The starting design is a 93-residue helical minibinder set against its target, an Activator of Hsp90 ATPase homologue 1/2-like C-terminal domain-containing protein from Jannaschia.

Target: MMQVFTVRRSRRFAQRPSRVFDAWLDPALRAQFETPEGSGMSHVTLATQEGESGEILIAPGDTEVGRMFDTIRILQPGRLAVVHGWGVFGGNPAMTMQNVFDVTPDGDGCTFTGTSQMVVLGEQPTEADVARGWDDMLDRFAGVLERTSQED

Starting design: DDDDDDDNSFLFYQLVTILRPMFAYLRNRLRDVPSDDVESVLSDETLDNAKKATEYVKKNANEDDEEQREEVEELEDLVDELEELQKELKKKQ

Predicted structure:
Amino acid sequence: MMQVFTVRRSRRFAQRPSRVFDAWLDPALRAQFETPEGSGMSHVTLATQEGESGEILIAPGDTEVGRMFDTIRILQPGRLAVVHGWGVFGGNPAMTMQNVFDVTPDGDGCTFTGTSQMVVLGEQPTEADVARGWDDMLDRFAGVLERTSQED
Amino acid sequence: DDDDDDDNSFLFYQLVTILRPMFAYLRNRLRDVPSDDVESVLSDETLDNAKKATEYVKKNANEDDEEQREEVEELEDLVDELEELQKELKKKQ
Repeated sequence: MMQVFTVRRSRRFAQRPSRVFDAWLDPALRAQFETPEGSGMSHVTLATQEGESGEILIAPGDTEVGRMFDTIRILQPGRLAVVHGWGVFGGNPAMTMQNVFDVTPDGDGCTFTGTSQMVVLGEQPTEADVARGWDDMLDRFAGVLERTSQED
Repeated sequence: DDDDDDDNSFLFYQLVTILRPMFAYLRNRLRDVPSDDVESVLSDETLDNAKKATEYVKKNANEDDEEQREEVEELEDLVDELEELQKELKKKQ
């Protein structure tokens, strides 16, 4: 039983392209939108350079149930990142993904696009679940961008 | 202490979206694994962790929300299935 799907989400931001892209990959900011407090997830290692690997622990209530791993395969600073990842549940490989993050100029700001191509071994998460997760994460990211812009 | 935090509902569904597919996947794996390999798929520690994670989700559920109650029940049923399958496979060892 297997699913294969692609989720693509875009958001327009008022900030310059490179600022938005750099914020998305900034290790000082990623926990606020990717692994917020209470989500049951936390970064063990954050990849910041091409070829580096990262790891997220999934431990709701401090009880480990899984991990997510990723590797930055392509990084064009301020513009594009291609990241390959996989998830392990109870020690069992359960999913893989390719995540593509790109930013393009759009008027005085930019359009940020996240694309996730996934293989899921099972009936869940569904494509709709993953799309909702992206929308929620992008909402949190927008809040981070607004907060950092106000500090300027 | 303010119990009207809207972020709790959002975080509840994030936890369920992570846990439900994990438990369902492990159940399906156990149905296909030889009894000699049961620990490699579902150790006693992993089962105990699944139980604890489900209790955490239950504690964070809004008891007045029918949808959230149904999600917790589904997780509890999956964990019960995992435990039953583990016990059955261990008897064959």

The binder's first helix supplies most of the interface, laying I18, M22 and Y25 against target residues that include M41, I58, V65 and F89. Its third helix meets the target loop around P60 and T63. All structures and binding outcomes here are computer predictions, not laboratory measurements. Each step changes the parent sequence, meaning the best design so far.

## Step 1: F10I, Y56V

Q: Binder F10 rests against target D136 and R140, and binder Y56 against target P60 and G61. Is predicted binding helped, harmed or unaffected by F10I with Y56V?

A: Harmed, so the parent stays. The model finds no reliable placement. Both changes trade a broad ring for a smaller branched group, and either could cost contact surface.

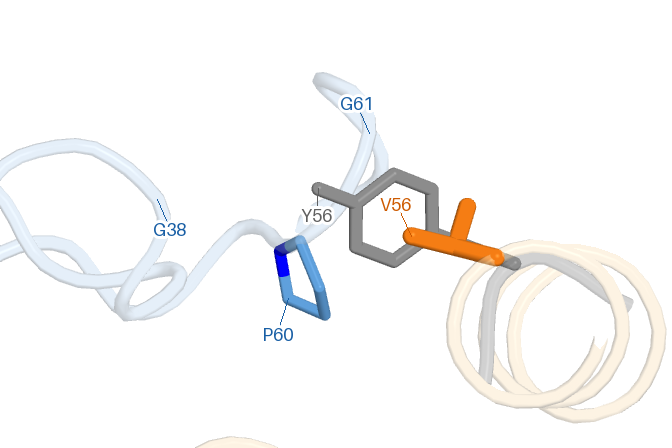
Y56V near target G38, P60 and G61, with the old side chain gray, the new one orange and target residues blue. Each close-up shows one of several predicted models, with close polar atoms joined by dashes; the discussion ignores those that don't recur across predictions.

## Step 2: A24K, D32E

Q: Binder A24 and D32 make no consistent target contact. Is any binding penalty predicted from A24K with D32E?

A: None; it's a bonus, and both carry forward. K24 grazes target Q124 and E32 grazes target M1, perhaps because longer side chains reach farther. Binder Y25 gains target F89, while L11, L19 and P21 lose some packing.

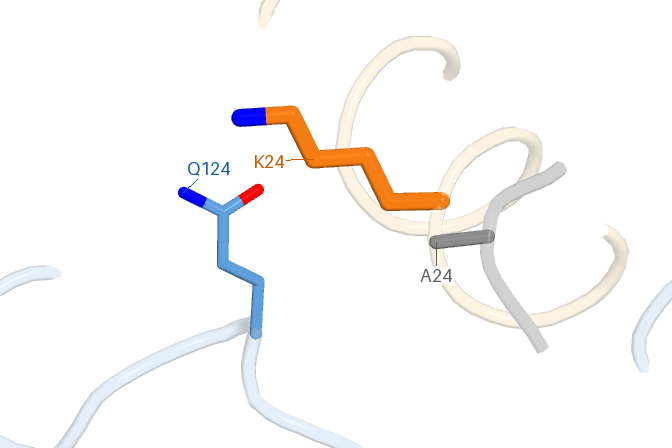
A24K beside target Q124.

## Step 3: A53Q

Q: Binder A53 lightly touches target T63 and V65. Does A53Q leave predicted binding better or worse than the parent's?

A: Much worse, and it is dropped. No dependable binding pose emerges. A space that suits a methyl group may be too tight for glutamine.

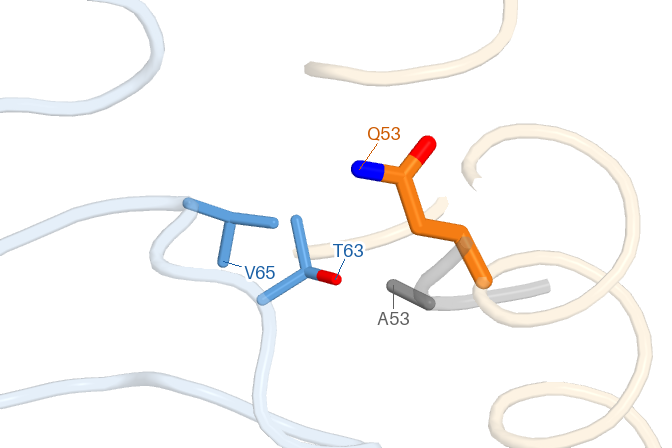
A53Q beside target T63 and V65.

## Step 4: R29Y

Q: Binder R29 now only brushes target N92. Is modelled binding gained or reduced with R29Y?

A: Sharply reduced, so R29 stays. The complex becomes uncertain. Such a light contact hardly explains the loss, though arginine's flexibility or charge may matter.

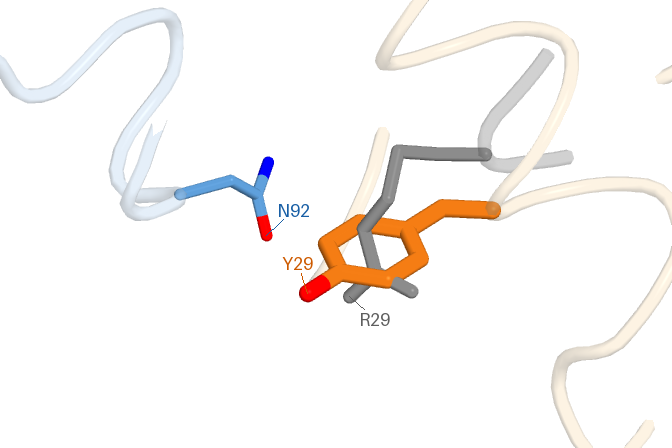
R29Y beside target N92.

## Step 5: N28S

Q: Binder N28 has no regular partner on the target. True or false: N28S changes predicted binding very little.

A: False; predicted binding improves, and S28 joins the parent sequence. Serine has no regular partner either, so contacts leave the gain unexplained.

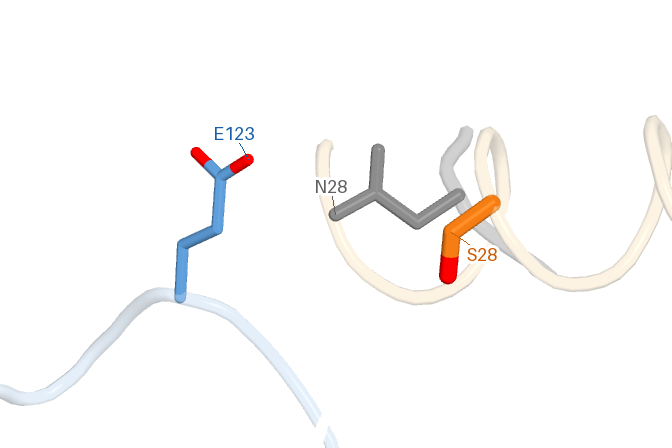
N28S near target E123.

## Step 6: Y25F, Y56K

Q: Binder Y25 lies against target F89, N92, P93, A94 and L121, hydrogen-bonding to the P93 backbone. Binder Y56 covers target P60 and G61. Is predicted binding preserved with Y25F and Y56K?

A: No, it's greatly reduced, and the pair is discarded. F25 loses target P93, and K56 keeps only target G61, although binder L19 picks up P60. Either loss could be responsible.

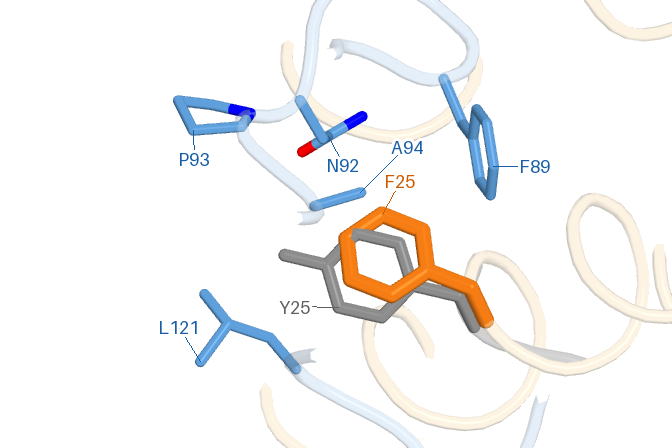
Y25F among target F89, N92, P93, A94 and L121.

## Step 7: Y25F

Q: Y25F alone removes the hydroxyl that bonds to target P93. Is its predicted effect beneficial, detrimental or neutral?

A: Neutral, so the parent stands. The ring keeps its other partners, suggesting that packing matters more than the hydrogen bond. This also implicates Y56K in step 6: lysine probably cannot match a flat ring against proline.

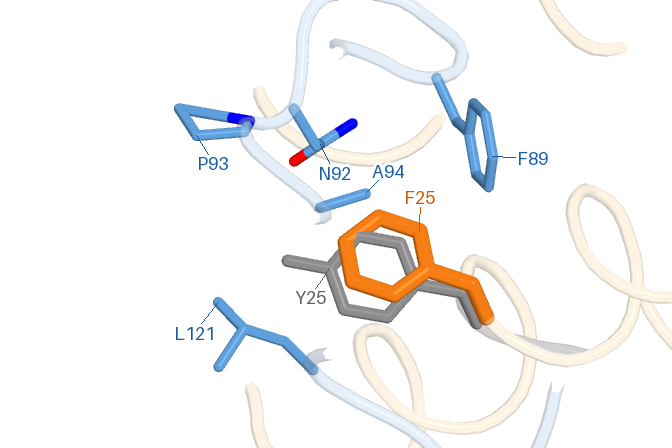
Y25F alone, with target F89, N92, P93, A94 and L121.

## Step 8: M22I, Y25F

Q: Binder M22 nestles against target I58, V65 and F89, near Y25's patch around F89 and A94. Does M22I with Y25F carry a predicted binding penalty?

A: No, it brings a gain, and both are kept. I22 retains methionine's partners, F25 again gives up target P93, and binder R29 loses a hydrogen bond to target N92. Since Y25F alone is neutral, M22I is the likely contributor, at least alongside F25. Stiffer isoleucine may fit this hydrophobic patch more snugly.

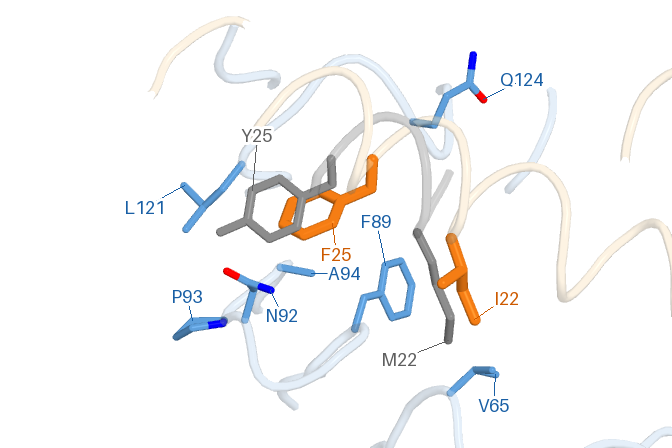
M22I and Y25F near target V65, F89, A94 and L121.

## Step 9: L15F, P21A, F25I, R29H

Q: Binder L15 contacts target S39 and P60, P21 meets target P125, F25 fills its patch, and R29 skims target N92. Is binding expected to be better or worse with L15F, P21A, F25I and R29H?

A: Far worse; none is kept. F15 adds target G40 and H29 leans on N92, but A21 loses P125, I25 loses N92 and L121, and binder Q14 leaves target S39. Shrinking positions 21 and 25 may be the cost, though neither is isolated.

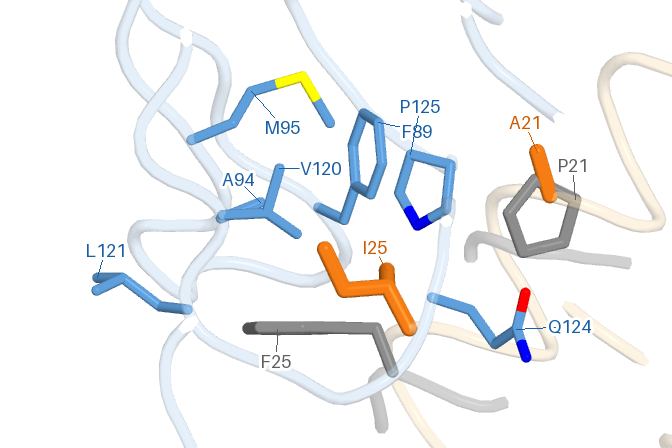
F25I and P21A near target F89, A94, L121 and P125.

## Step 10: V41T, Y56N

Q: Binder V41 hydrogen-bonds through its backbone to target N92, while Y56 sits on target P60 and G61. Do V41T and Y56N raise or lower predicted binding?

A: They lower it, and the parent stays. T41 keeps the bond, which needs no particular side chain. N56 loses target P60, as lysine did, making it the likelier cause.

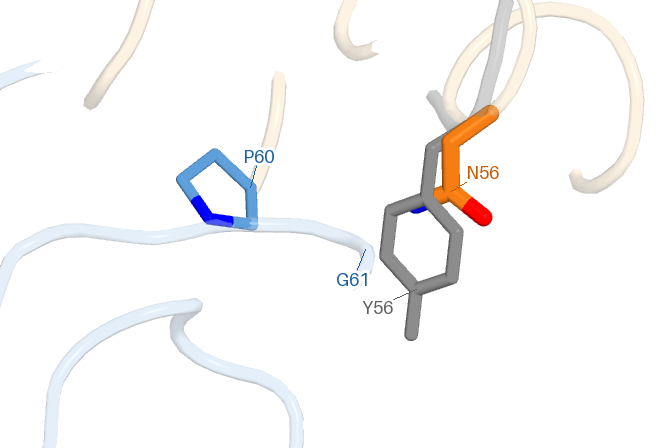
Y56N beside target P60 and G61.

## Step 11: S28H, R29E, N49Y, A53F

Q: Binder S28 grazes target E123, R29 grazes target N92, and A53 grazes target P60, T63 and V65. Binder N49 contacts target T63 and hydrogen-bonds to the E64 backbone. True or false: S28H, R29E, N49Y and A53F together barely alter predicted binding.

A: False; it deteriorates badly, and all are dropped. The model cannot settle on a pose. Crowding at 53 and losing R29 would fit earlier steps, but the blame cannot be divided.

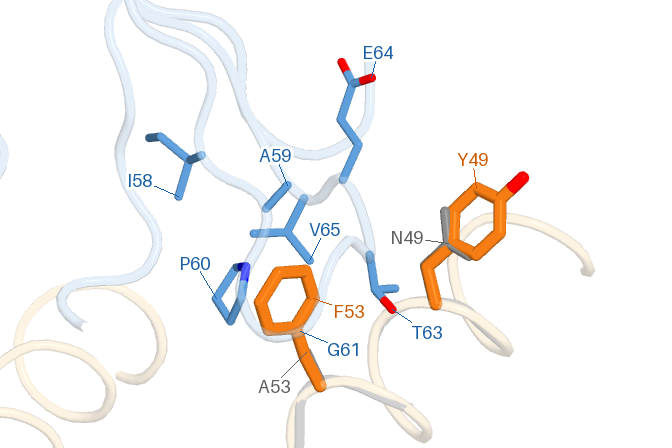
A53F and N49Y, laid onto the parent's pose, near target P60, T63, E64 and V65.

## Step 12: K91A

Q: Binder K91, in the fourth helix, has no stable target contact. Does K91A preserve predicted binding?

A: Yes, essentially unchanged, so the parent remains. A91 also makes no contact, as expected this far from the interface.

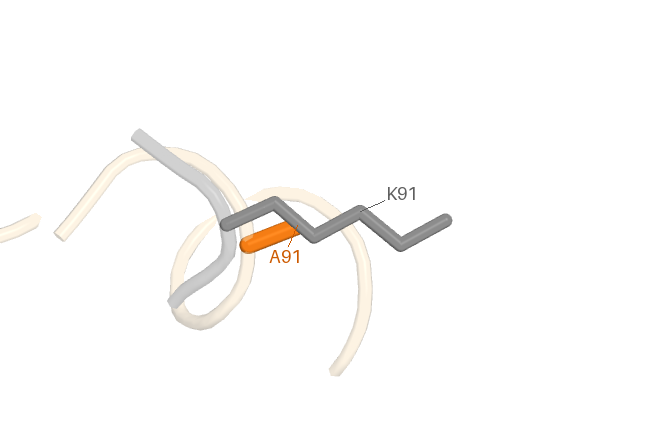
K91A, with no target residue close enough to draw.

## Step 13: F10W, F25E

Q: Binder F10 leans on target R140, and F25 on target F89, N92, A94 and L121. Which label fits the prediction for F10W with F25E: beneficial, detrimental or neutral?

A: Strongly detrimental, and both are rejected. No trustworthy pose remains. Burying a charge in a largely hydrophobic patch is a plausible cause, though the bulkier tryptophan may contribute.

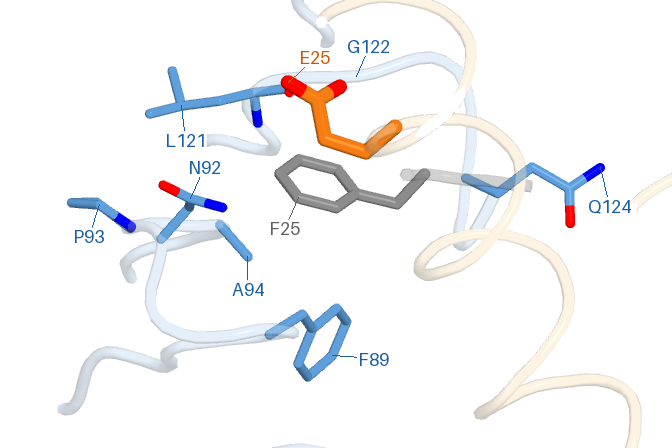
F25E among target F89, N92, A94 and L121.

## Step 14: L11I, Y13K, T17D, K59Q

Q: Binder L11 brushes target E37 and G38; Y13, T17 and K59 have no lasting contacts. Any predicted penalty from L11I, Y13K, T17D and K59Q?

A: None; modelled binding improves, and all carry forward. I11 settles on target G38, and D17 forms a salt bridge with target R132. These may outweigh the like charges now nearby, K13 by R132 and D17 by target D136. Q59 makes no contact, and binder Q14 loses target S39. No single change can be credited.

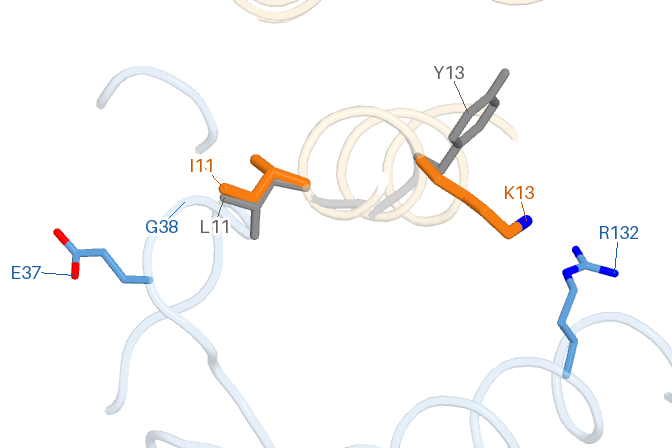
L11I and Y13K near target E37, G38 and R132.

## Step 15: I11P, L26F

Q: Binder I11 rests on target G38, and L26 skims target F89, G90 and N92. Do I11P and L26F leave predicted binding better or worse?

A: Worse, so neither is adopted. P11 keeps G38, and F26 presses against F89 and G90. Contacts alone don't explain the decline; proline may disturb the helix, or the ring may crowd its neighbours.

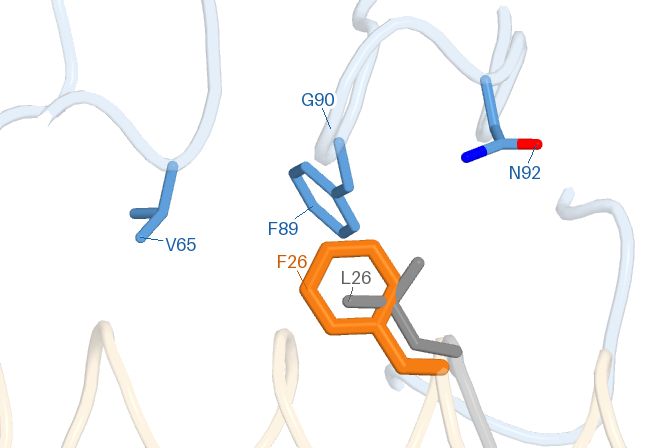
L26F near target V65, F89, G90 and N92.

## Step 16: Q14N, K92Q

Q: Binder Q14 lightly touches target P36, S39 and R140, while binder K92 has no consistent contact. Is computed binding gained or reduced with Q14N and K92Q?

A: Neither; it's about equal, and the parent stays. Binder N14 takes up target S39 as L15 releases it, L19 gains target V65, and Q92 remains without a partner. The shifts may roughly cancel.

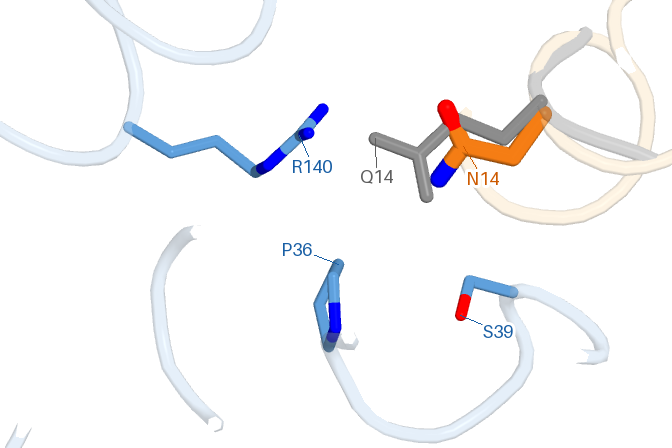
Q14N near target P36, S39 and R140.

## The resulting design

The best design comes from step 14 and carries L11I, Y13K, T17D, M22I, A24K, Y25F, N28S, D32E and K59Q. Its interface is confidently modelled, and its predicted binding is far better than the start's.

Final design: DDDDDDDNSFIFKQLVDILRPIFKFLRSRLREVPSDDVESVLSDETLDNAKKATEYVKQNANEDDEEQREEVEELEDLVDELEELQKELKKKQ

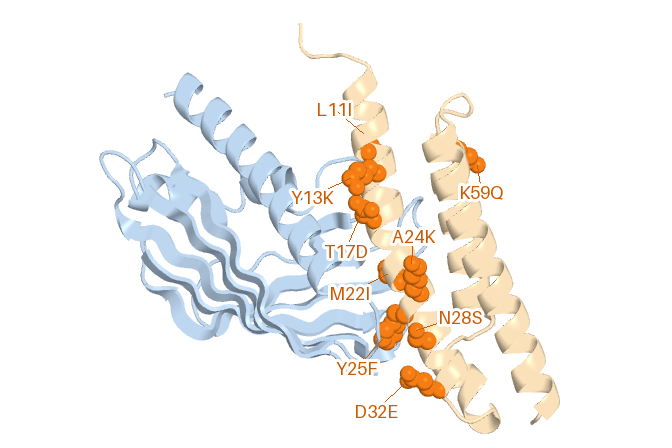
The whole final complex, target pale blue and binder pale orange, with side chains that differ from the start as orange spheres.

## What this target wants

The predictions favor a hydrophobic face on the binder's first helix: I18 against target M41, isoleucine at 22 against target V65 and F89, and an aromatic ring at 25 against target F89, N92 and A94, with the hydroxyl optional. They also favor keeping binder Y56 over target P60, a small residue at 53, and arginine at 29. Binder V41 and N49 supply hydrogen bonds to target N92 and E64.

Around that core, the favored design has binder F10 on target R140, I11 on G38, P21 on P125, D17 paired with R132, K24 on Q124 and E32 reaching M1, though none is tested singly. Serine is preferred to asparagine at binder position 28.

The predictions argue against enlarging binder A53, replacing R29 or removing the ring at 56. With less certainty, because those changes come in groups, they also disfavor a nonaromatic residue at 25, substitutions at F10, and I11P combined with L26F.